The surface this nanobody covers is mostly helical, with greasy side chains among charged ones and loops along its edges. It belongs to a bacterial 2-iminobutanoate/2-iminopropanoate deaminase.

Target: MKNIKITCKNAPKAIGPYSHAVEASGKLLFVSGQLPVDPKTNKFVARGIVEQTQQALMNAKAILKTAGYELTDICKTTVFLSDIQNFTAMNQVYAEILGEVNPARSAFEVANLPLGALVEIELIASK

Starting nanobody: DVQLQASGGGSVQAGGSLRLSCVASQNLLSIYSIGWYRQVPGSQRERVALIGRRFTDYAGSVEGRFTISRDNAKNSIYLQMNNLKPEDSAVYYCRAYAGQSYWGQGTQVTVSS

In silico complex, binder last:
Amino acid sequence: MKNIKITCKNAPKAIGPYSHAVEASGKLLFVSGQLPVDPKTNKFVARGIVEQTQQALMNAKAILKTAGYELTDICKTTVFLSDIQNFTAMNQVYAEILGEVNPARSAFEVANLPLGALVEIELIASK
Amino acid sequence: DVQLQASGGGSVQAGGSLRLSCVASQNLLSIYSIGWYRQVPGSQRERVALIGRRFTDYAGSVEGRFTISRDNAKNSIYLQMNNLKPEDSAVYYCRAYAGQSYWGQGTQVTVSS
């Protein structure tokens, strides 16, 4: 079953690479929050928000592939930031990779992330 | 508005190669990503490849055989399709994502056994 994107005229307009809601009825895959750890070296990516966001999403992509899912199966994401000032730069990387998929999304600042990470991303896929 | 023109389809025997082209009316650097999709009659469109500034992605069914690339000077995106199989036969579409989606017209690819 295909994920169905919902747009609501009577809700605030979505200003970003996300949908108001996504209706999913397929087999669910829950992907643990991904930290920006390079799987080849098993070391934390000590770079800026652009590189860390890319690595976290690449790690999520690898897990999806192992489970037989595609990026286009993602229906929900949650983005944890250590500093909300990184939102715009994170969002540019996110839009490049997931913008046309347009999952339902929450993104917000948390007090701390493991390893001193700038970003952690968890997601749900359905197909 | 982004206008896209796809070309390069045709007929080929299994094991052969084709290269699809998609020309965009705007500078590719102003576009988040461009993808290639395919559709057989009676089925939904399937994304086969995506390219952004720092990211590429392929459907599992084509990984290792198809390569997406871009030429920013020519505002063009290419899909190199190698080791083609009969199940790759479809109408292929390019799509640009720039806050919303824009679609090119399809180009037919037919792979015979």
């Amino acid at each position: 079953m295909k994920n169905i994107k919902i747009t609501c005229k009577n809700a605030p307009k979505a200003i970003g690479p996300y949908s108001h809601a996504v209706e999913a009825s397929g087999k669910l895959l829950f992907v643990s929050g991904q930290l920006p750890v390079d799987p080849k070296t098993n070391k934390f990516v000590a770079r800026g928000i652009v590189e860390q966001t890319q690595q976290a999403l690449m790690n999520a992509k690898a897990i999806l592939k192992t489970a037989g899912y595609e990026l286009t199966d993602i229906c929900k994401t949650t983005v944890f930031l250590s500093d909300i000032q990184n939102f715009t730069a994170m969002n540019q990387v996110y839009a490049e990779i997931l913008g046309e998929v347009n999952p339902a999304r929450s993104a917000f600042e948390v007090a701390n992330l493991p390893l001193g990470a700038l970003v952690e991303i968890e997601l749900i896929a359905s197909k | 508005d982004v206008q896209l023109q796809a070309s390069g389809g045709g007929s080929v025997q299994a094991g052969g190669s084709l290269r699809l082209s998609c020309v965009a009316s705007q500078n590719l650097l102003s576009i988040y990503s461009i993808g290639w999709y395919r559709q057989v009659p009676g089925s939904q469109r399937e994304r086969v490849a995506l390219i952004g500034r720092r990211f590429t992605d392929y459907a599992g069914s084509v990984e290792g055989r198809f390569t997406i690339s871009r030429d920013n000077a020519k505002n063009s995106i290419y899909l190199q399709m190698n080791n083609l199989k009969p199940e790759d036969s479809a109408v292929y579409y390019c799509r640009a994502y720039a806050g919303q989606s824009y679609w090119g017209q399809g180009t037919q690819v037919t792979v015979s056994s």

Numbering is sequential along each chain, not an antibody scheme. Every structure and binding outcome here comes from computation, not measurement. Each trial mutates the template, meaning the best binder so far.

Trial 1 is S101G in CDR3, where Ser101 has no steady hold on the target. Against the template, the prediction is equivalent. Gly101 makes no lasting contact either, which probably explains it, although the salt bridge to the target's Lys65 passes from the binder's Glu63 to its Asp57.

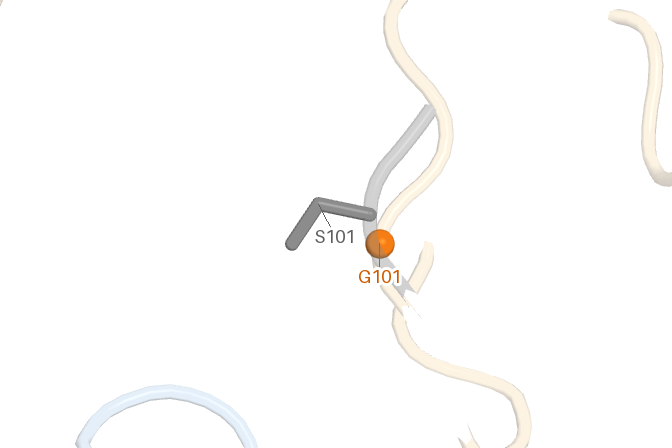
S101G, with no target residue near enough to draw; close-ups show old side chains in gray, new ones in orange and target residues in blue. These views use one predicted model apiece and draw its polar contacts as dashes; a bond that most other predictions lack is treated as absent in the text.

Trial 2 pairs R53T with Y97F. In CDR2, Arg53's backbone hydrogen-bonds to the target's Glu96, while CDR3's Tyr97 rests against the target's Gly99 and Glu100. The pair strongly disfavors predicted binding. No reliable complex emerges; losing the tyrosine hydroxyl could matter, but so could the β-branched threonine.

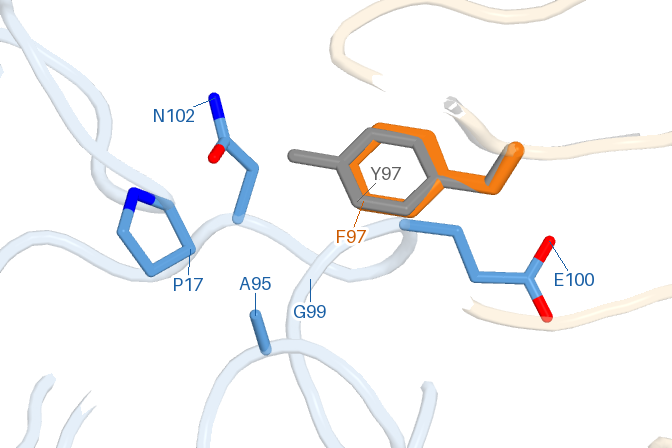
Y97F overlaid on the template's pose, near the target's Gly99 and Glu100.

Trial 3 combines S33R, Y58H and Y97H. Ser33 in CDR1 grazes the target's Glu96, Tyr58 in CDR2 grazes its Glu70, and Tyr97 lies on its Gly99 and Glu100. The predicted advantage goes heavily to the template. The variant has no dependable placement. Arginine looks attractive beside a glutamate, but may be too big for serine's spot.

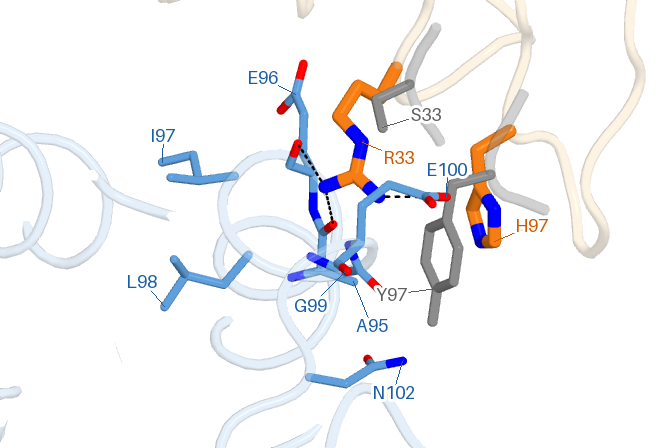
S33R and Y97H near the target's Glu96, Gly99 and Glu100.

Trial 4 tries F55Y and T56W in CDR2. Phe55 nestles against the target's Met58, Lys61, Leu71 and Ile97, and Thr56's backbone bonds to that lysine. Predicted binding is greatly weakened, with no trustworthy pose. A hydroxyl may be unwelcome in this greasy patch, or tryptophan may crowd the loop.

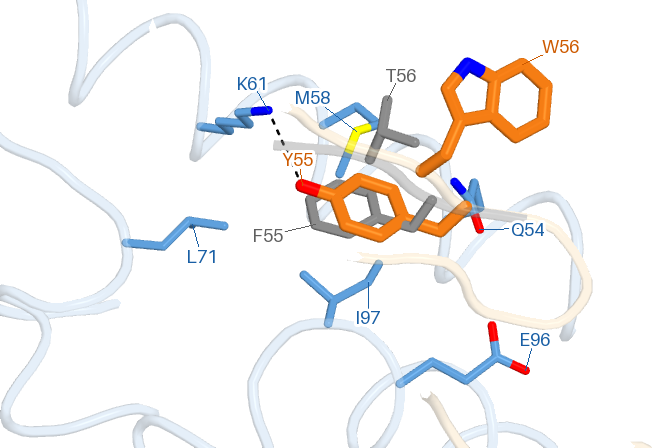
F55Y and T56W near the target's Met58, Lys61, Leu71 and Ile97.

Trial 5 shrinks the same CDR2 residues with F55V and T56S, and adds Y97F beside the target's Gly99 and Glu100. Together they lower predicted affinity sharply. The binding arrangement is uncertain. Valine plausibly underfills the greasy patch, though the other mutations cloud that reading.

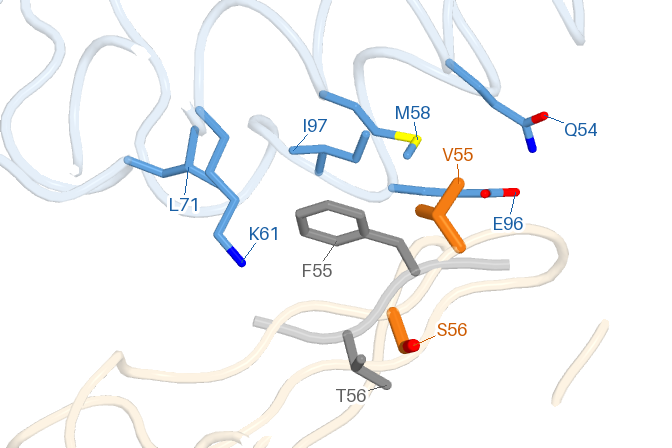
F55V and T56S near the target's Met58, Lys61 and Ile97.

Trial 6 brings L50F, R53K and F55L, all in CDR2. Leu50 brushes the target's Glu96, Ile97 and Glu100, Arg53 bonds to that Glu96, and Phe55 occupies the greasy patch. The set is computed to be about equivalent to the template. Phe50 now leans on the target's Glu100, Lys53 on its Glu96, and Leu55 on its Met58 and Lys61. New packing may offset the backbone hydrogen bonds lost at binder positions 53, 54 and 56.

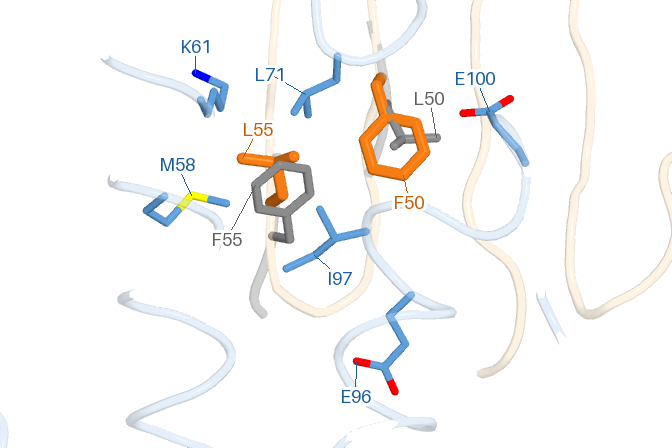
F55L and L50F near the target's Met58, Lys61, Ile97 and Glu100.

Trial 7 is S33H, L50N and Y97T. Ser33 and Leu50 both skim the target's Glu96, and Tyr97 covers its Gly99 and Glu100. This combination heavily disfavors modelled binding and yields no credible pose. Giving up both a ring and a leucine may strip away too much packing surface.

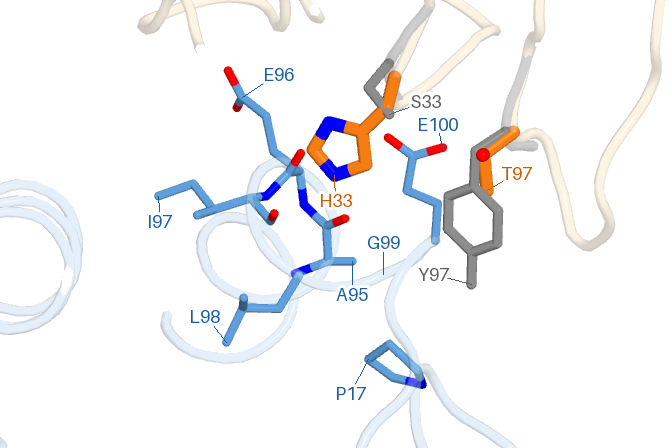
Y97T and S33H overlaid on the template's pose, near the target's Glu96, Gly99 and Glu100.

Trial 8 makes S33F, G52A and R95I. Ser33 and CDR2's Gly52 lightly touch the target's Glu96, and CDR3's Arg95 forms a salt bridge with its Glu100. The template has a large predicted advantage. The variant finds no convincing fit, perhaps because positions 33 and 52 have little spare room.

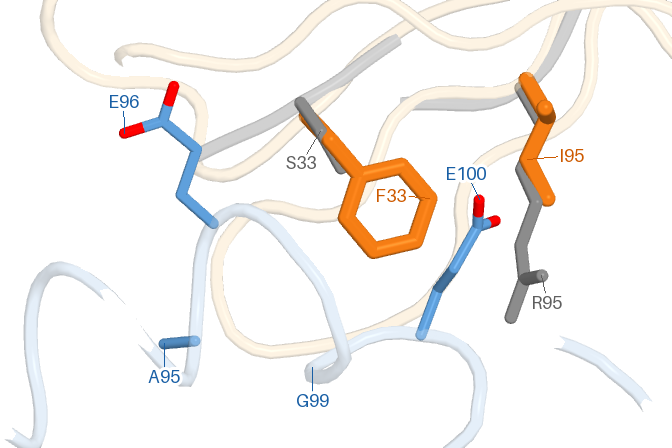
S33F and R95I overlaid on the template's pose, near the target's Glu96 and Glu100.

Trial 9 couples S33T, at the edge of the target's Glu96, with Y97H, over its Gly99 and Glu100. The computed call is much weaker binding, without a reliable pose. Threonine adds only a methyl, so I suspect the lost tyrosine, though a tight fit at position 33 is also possible.

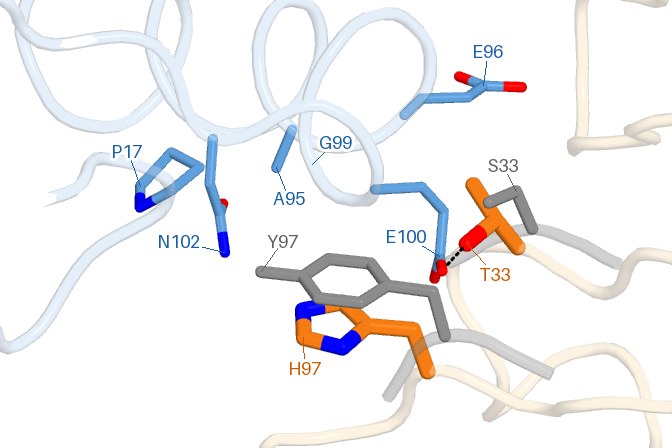
Y97H and S33T near the target's Glu96, Gly99 and Glu100.

Trial 10 introduces Y32W, L50S and R54T. CDR1's Tyr32 sits on the target's Ala95 and Glu96, with Leu50 skimming nearby. CDR2's Arg54 bonds through its backbone to the target's Gln54 and Glu96, and pairs its charge with the latter. Predicted affinity drops steeply, and no dependable complex forms. Threonine may be too short to replace arginine, but any of the mutations could be responsible.

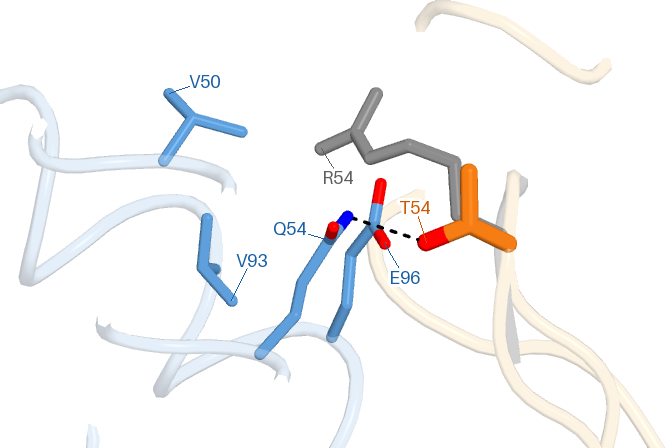
R54T near the target's Val50, Gln54, Val93 and Glu96.

Trial 11 is L28I, at a CDR1 leucine with no persistent target contact. It is predicted to be on par with the template. Ile28 also stays out of the interface, so the result is unsurprising, even with the binder's Asp57 and Tyr58 picking up the target's Lys65.

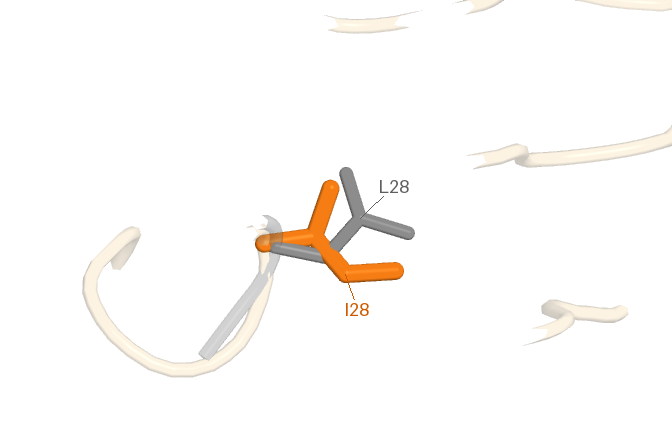
L28I, with no target residue close enough to draw.

Trial 12 pairs R54Y with Y58L. Arg54 holds the target's Gln54 and Glu96, while Tyr58 only grazes its Glu70. The pair favors predicted binding and becomes the template. Tyr54 gives up the salt bridge but keeps the backbone bonds and lies against the target's Val50, Val93 and Glu96. Phe55 shifts from the target's Lys61 and Leu71 toward its Gln54 and Leu57, and Ser33 bonds to the target backbone at Glu96. Since Leu58 remains peripheral, aromatic packing on the valines is the likelier cause, though it isn't isolated.

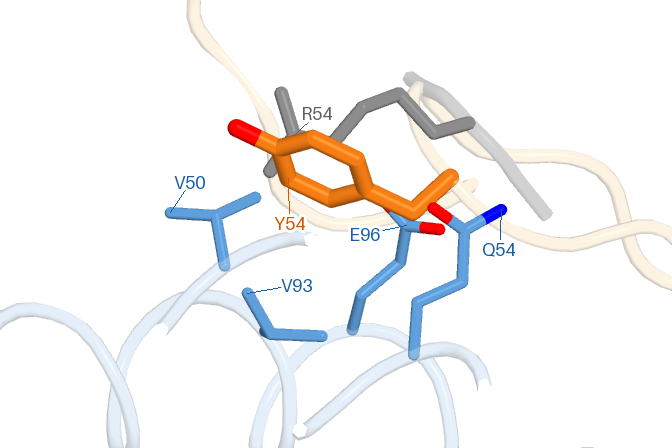
R54Y near the target's Val50, Gln54, Val93 and Glu96.

Trial 13 is T56I, where the threonine meets the target's Lys61 through its backbone. The predicted advantage goes to the variant, which is carried forward. Ile56 keeps that bond, and the binder's Gly52 gains a backbone bond to the target's Glu96. The new side chain touches nothing new, so the contacts don't fully explain the gain; it may settle the loop.

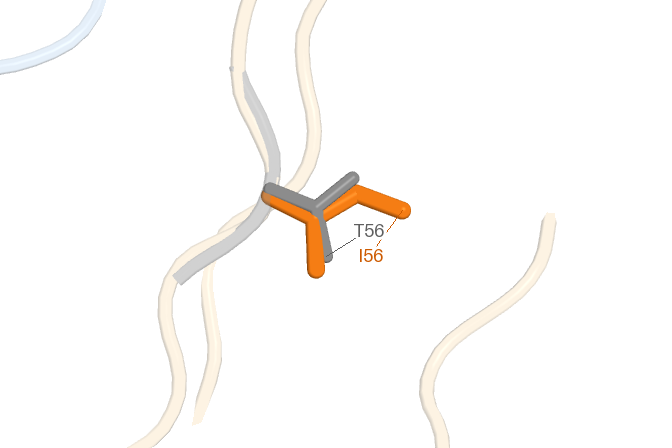
T56I, with no target residue within drawing range.

Trial 14 tests Y54V. Tyr54 spreads over the target's Val50, Gln54, Val93 and Glu96. Modelled binding is severely weakened. The nanobody adopts a different pose, with Val54 against the target's Glu51, Gln54 and Gln55. Hydrophobicity alone seems insufficient: this position appears to need the reach of tyrosine or arginine.

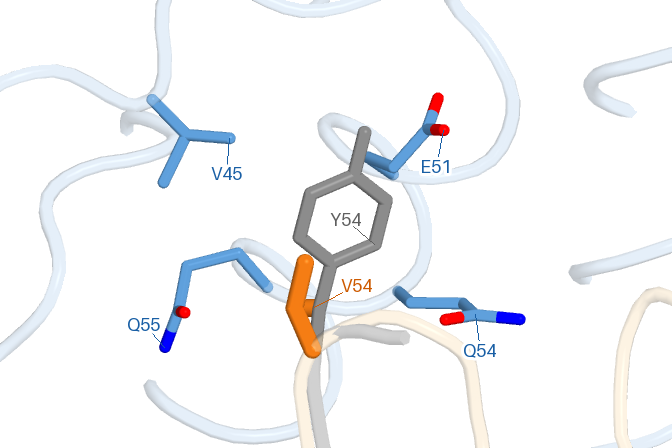
Y54V with the old binder overlaid on the new pose, near the target's Glu51, Gln54 and Gln55.

Trial 15 combines G52S, R95H and Y97H. Gly52 bonds to the target's Glu96 and Arg95 bridges to its Glu100, while Tyr97 lies on its Gly99 and Glu100 and hydrogen-bonds to that glycine's backbone. These mutations greatly lower expected affinity, leaving no trustworthy pose. Histidine may not reach as tyrosine does, or serine may crowd the glycine's spot.

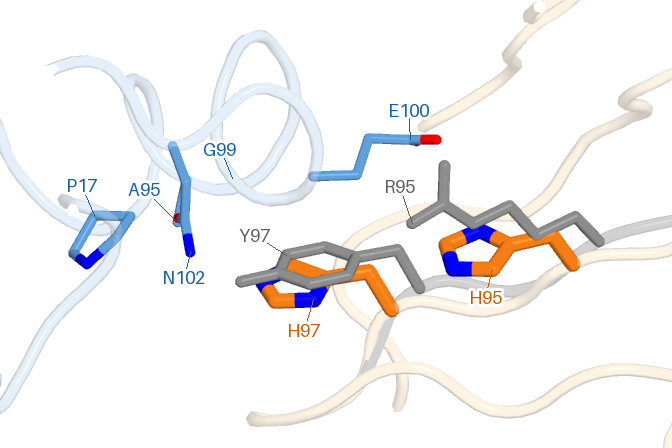
Y97H and R95H near the target's Gly99 and Glu100.

Trial 16 makes Y32N, R53Q and R95N. Tyr32 rests on the target's Ala95 and Glu96, Arg53's backbone bonds to that Glu96, and Arg95 pairs with the target's Glu100. The prediction is better than the template, so all are kept. Gln53 preserves the backbone bond, Asn32 only brushes the target, and Asn95 has no steady contact. The framework's Arg47 gains a hydrogen bond to the target backbone at Ile97, while the backbone bonds from Gly52 and Ile56 disappear. The binder's Asp57 is also no longer close to the target's like-charged Glu70. That relief may help, but no single mutation can take the credit.

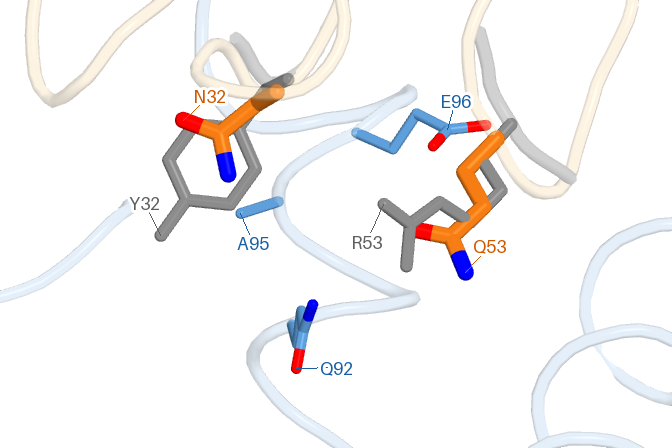
Y32N and R53Q near the target's Gln92, Ala95 and Glu96.

Trial 17 is D57W in CDR2, where Asp57 sits against the target's Lys61 in a salt bridge. It strongly disfavors predicted binding, and no reliable placement remains. Tryptophan removes the charge pairing and adds bulk, and either could be the reason.

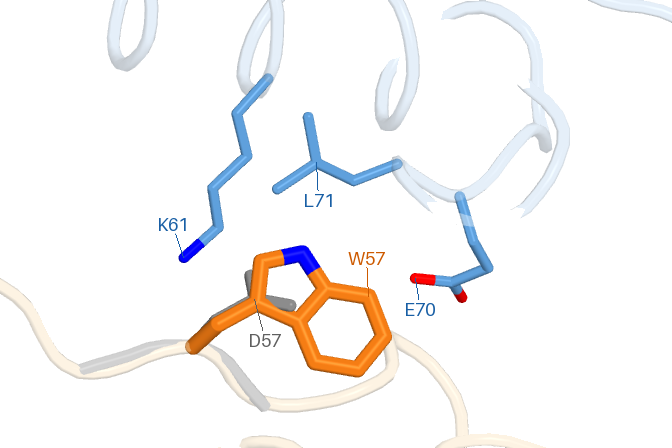
D57W overlaid on the template's pose, near the target's Lys61, Glu70 and Leu71.

The best design overall is the trial 16 variant, carrying Y32N, R53Q, R54Y, T56I, Y58L and R95N. It is predicted to bind far better than the start, with a confidently modelled interface.

Final nanobody: DVQLQASGGGSVQAGGSLRLSCVASQNLLSINSIGWYRQVPGSQRERVALIGQYFIDLAGSVEGRFTISRDNAKNSIYLQMNNLKPEDSAVYYCNAYAGQSYWGQGTQVTVSS

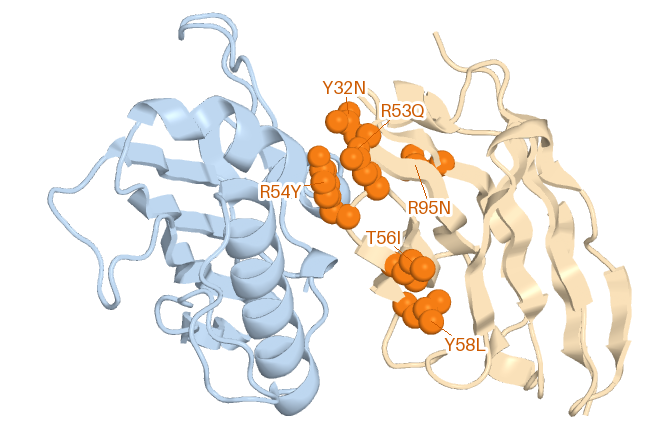
The final complex, with the target in pale blue, the binder in pale orange and side chains that differ from the start as orange spheres.

For this target, the predictions favor a hydrophobic CDR2 core ringed by polar contacts. Binder position 54 does best with a large aromatic covering the target's Val50 and Val93. Position 55 suits a sizeable nonpolar residue against the target's Leu57, Met58 and Ile97, with phenylalanine retained and leucine tolerated in one combination. Isoleucine is preferred over threonine at 56. The backbone at 53 to 55 anchors the target's Glu96, helped by a small serine at 33.

Around that core, the predictions favor keeping Asp57 opposite the target's Lys61, and Tyr97 on its Gly99 and Glu100. The framework also contributes, with Glu63 pairing with the target's Lys65 and Arg47 reaching its backbone at Ile97. The salt bridges from binder arginines 54 and 95 appear dispensable.

The clearest things to avoid are valine at 54 and tryptophan at 57. Replacing Tyr97 or enlarging Ser33 or Gly52 also accompanies large predicted losses every time, but always alongside other mutations, so those warnings are less certain.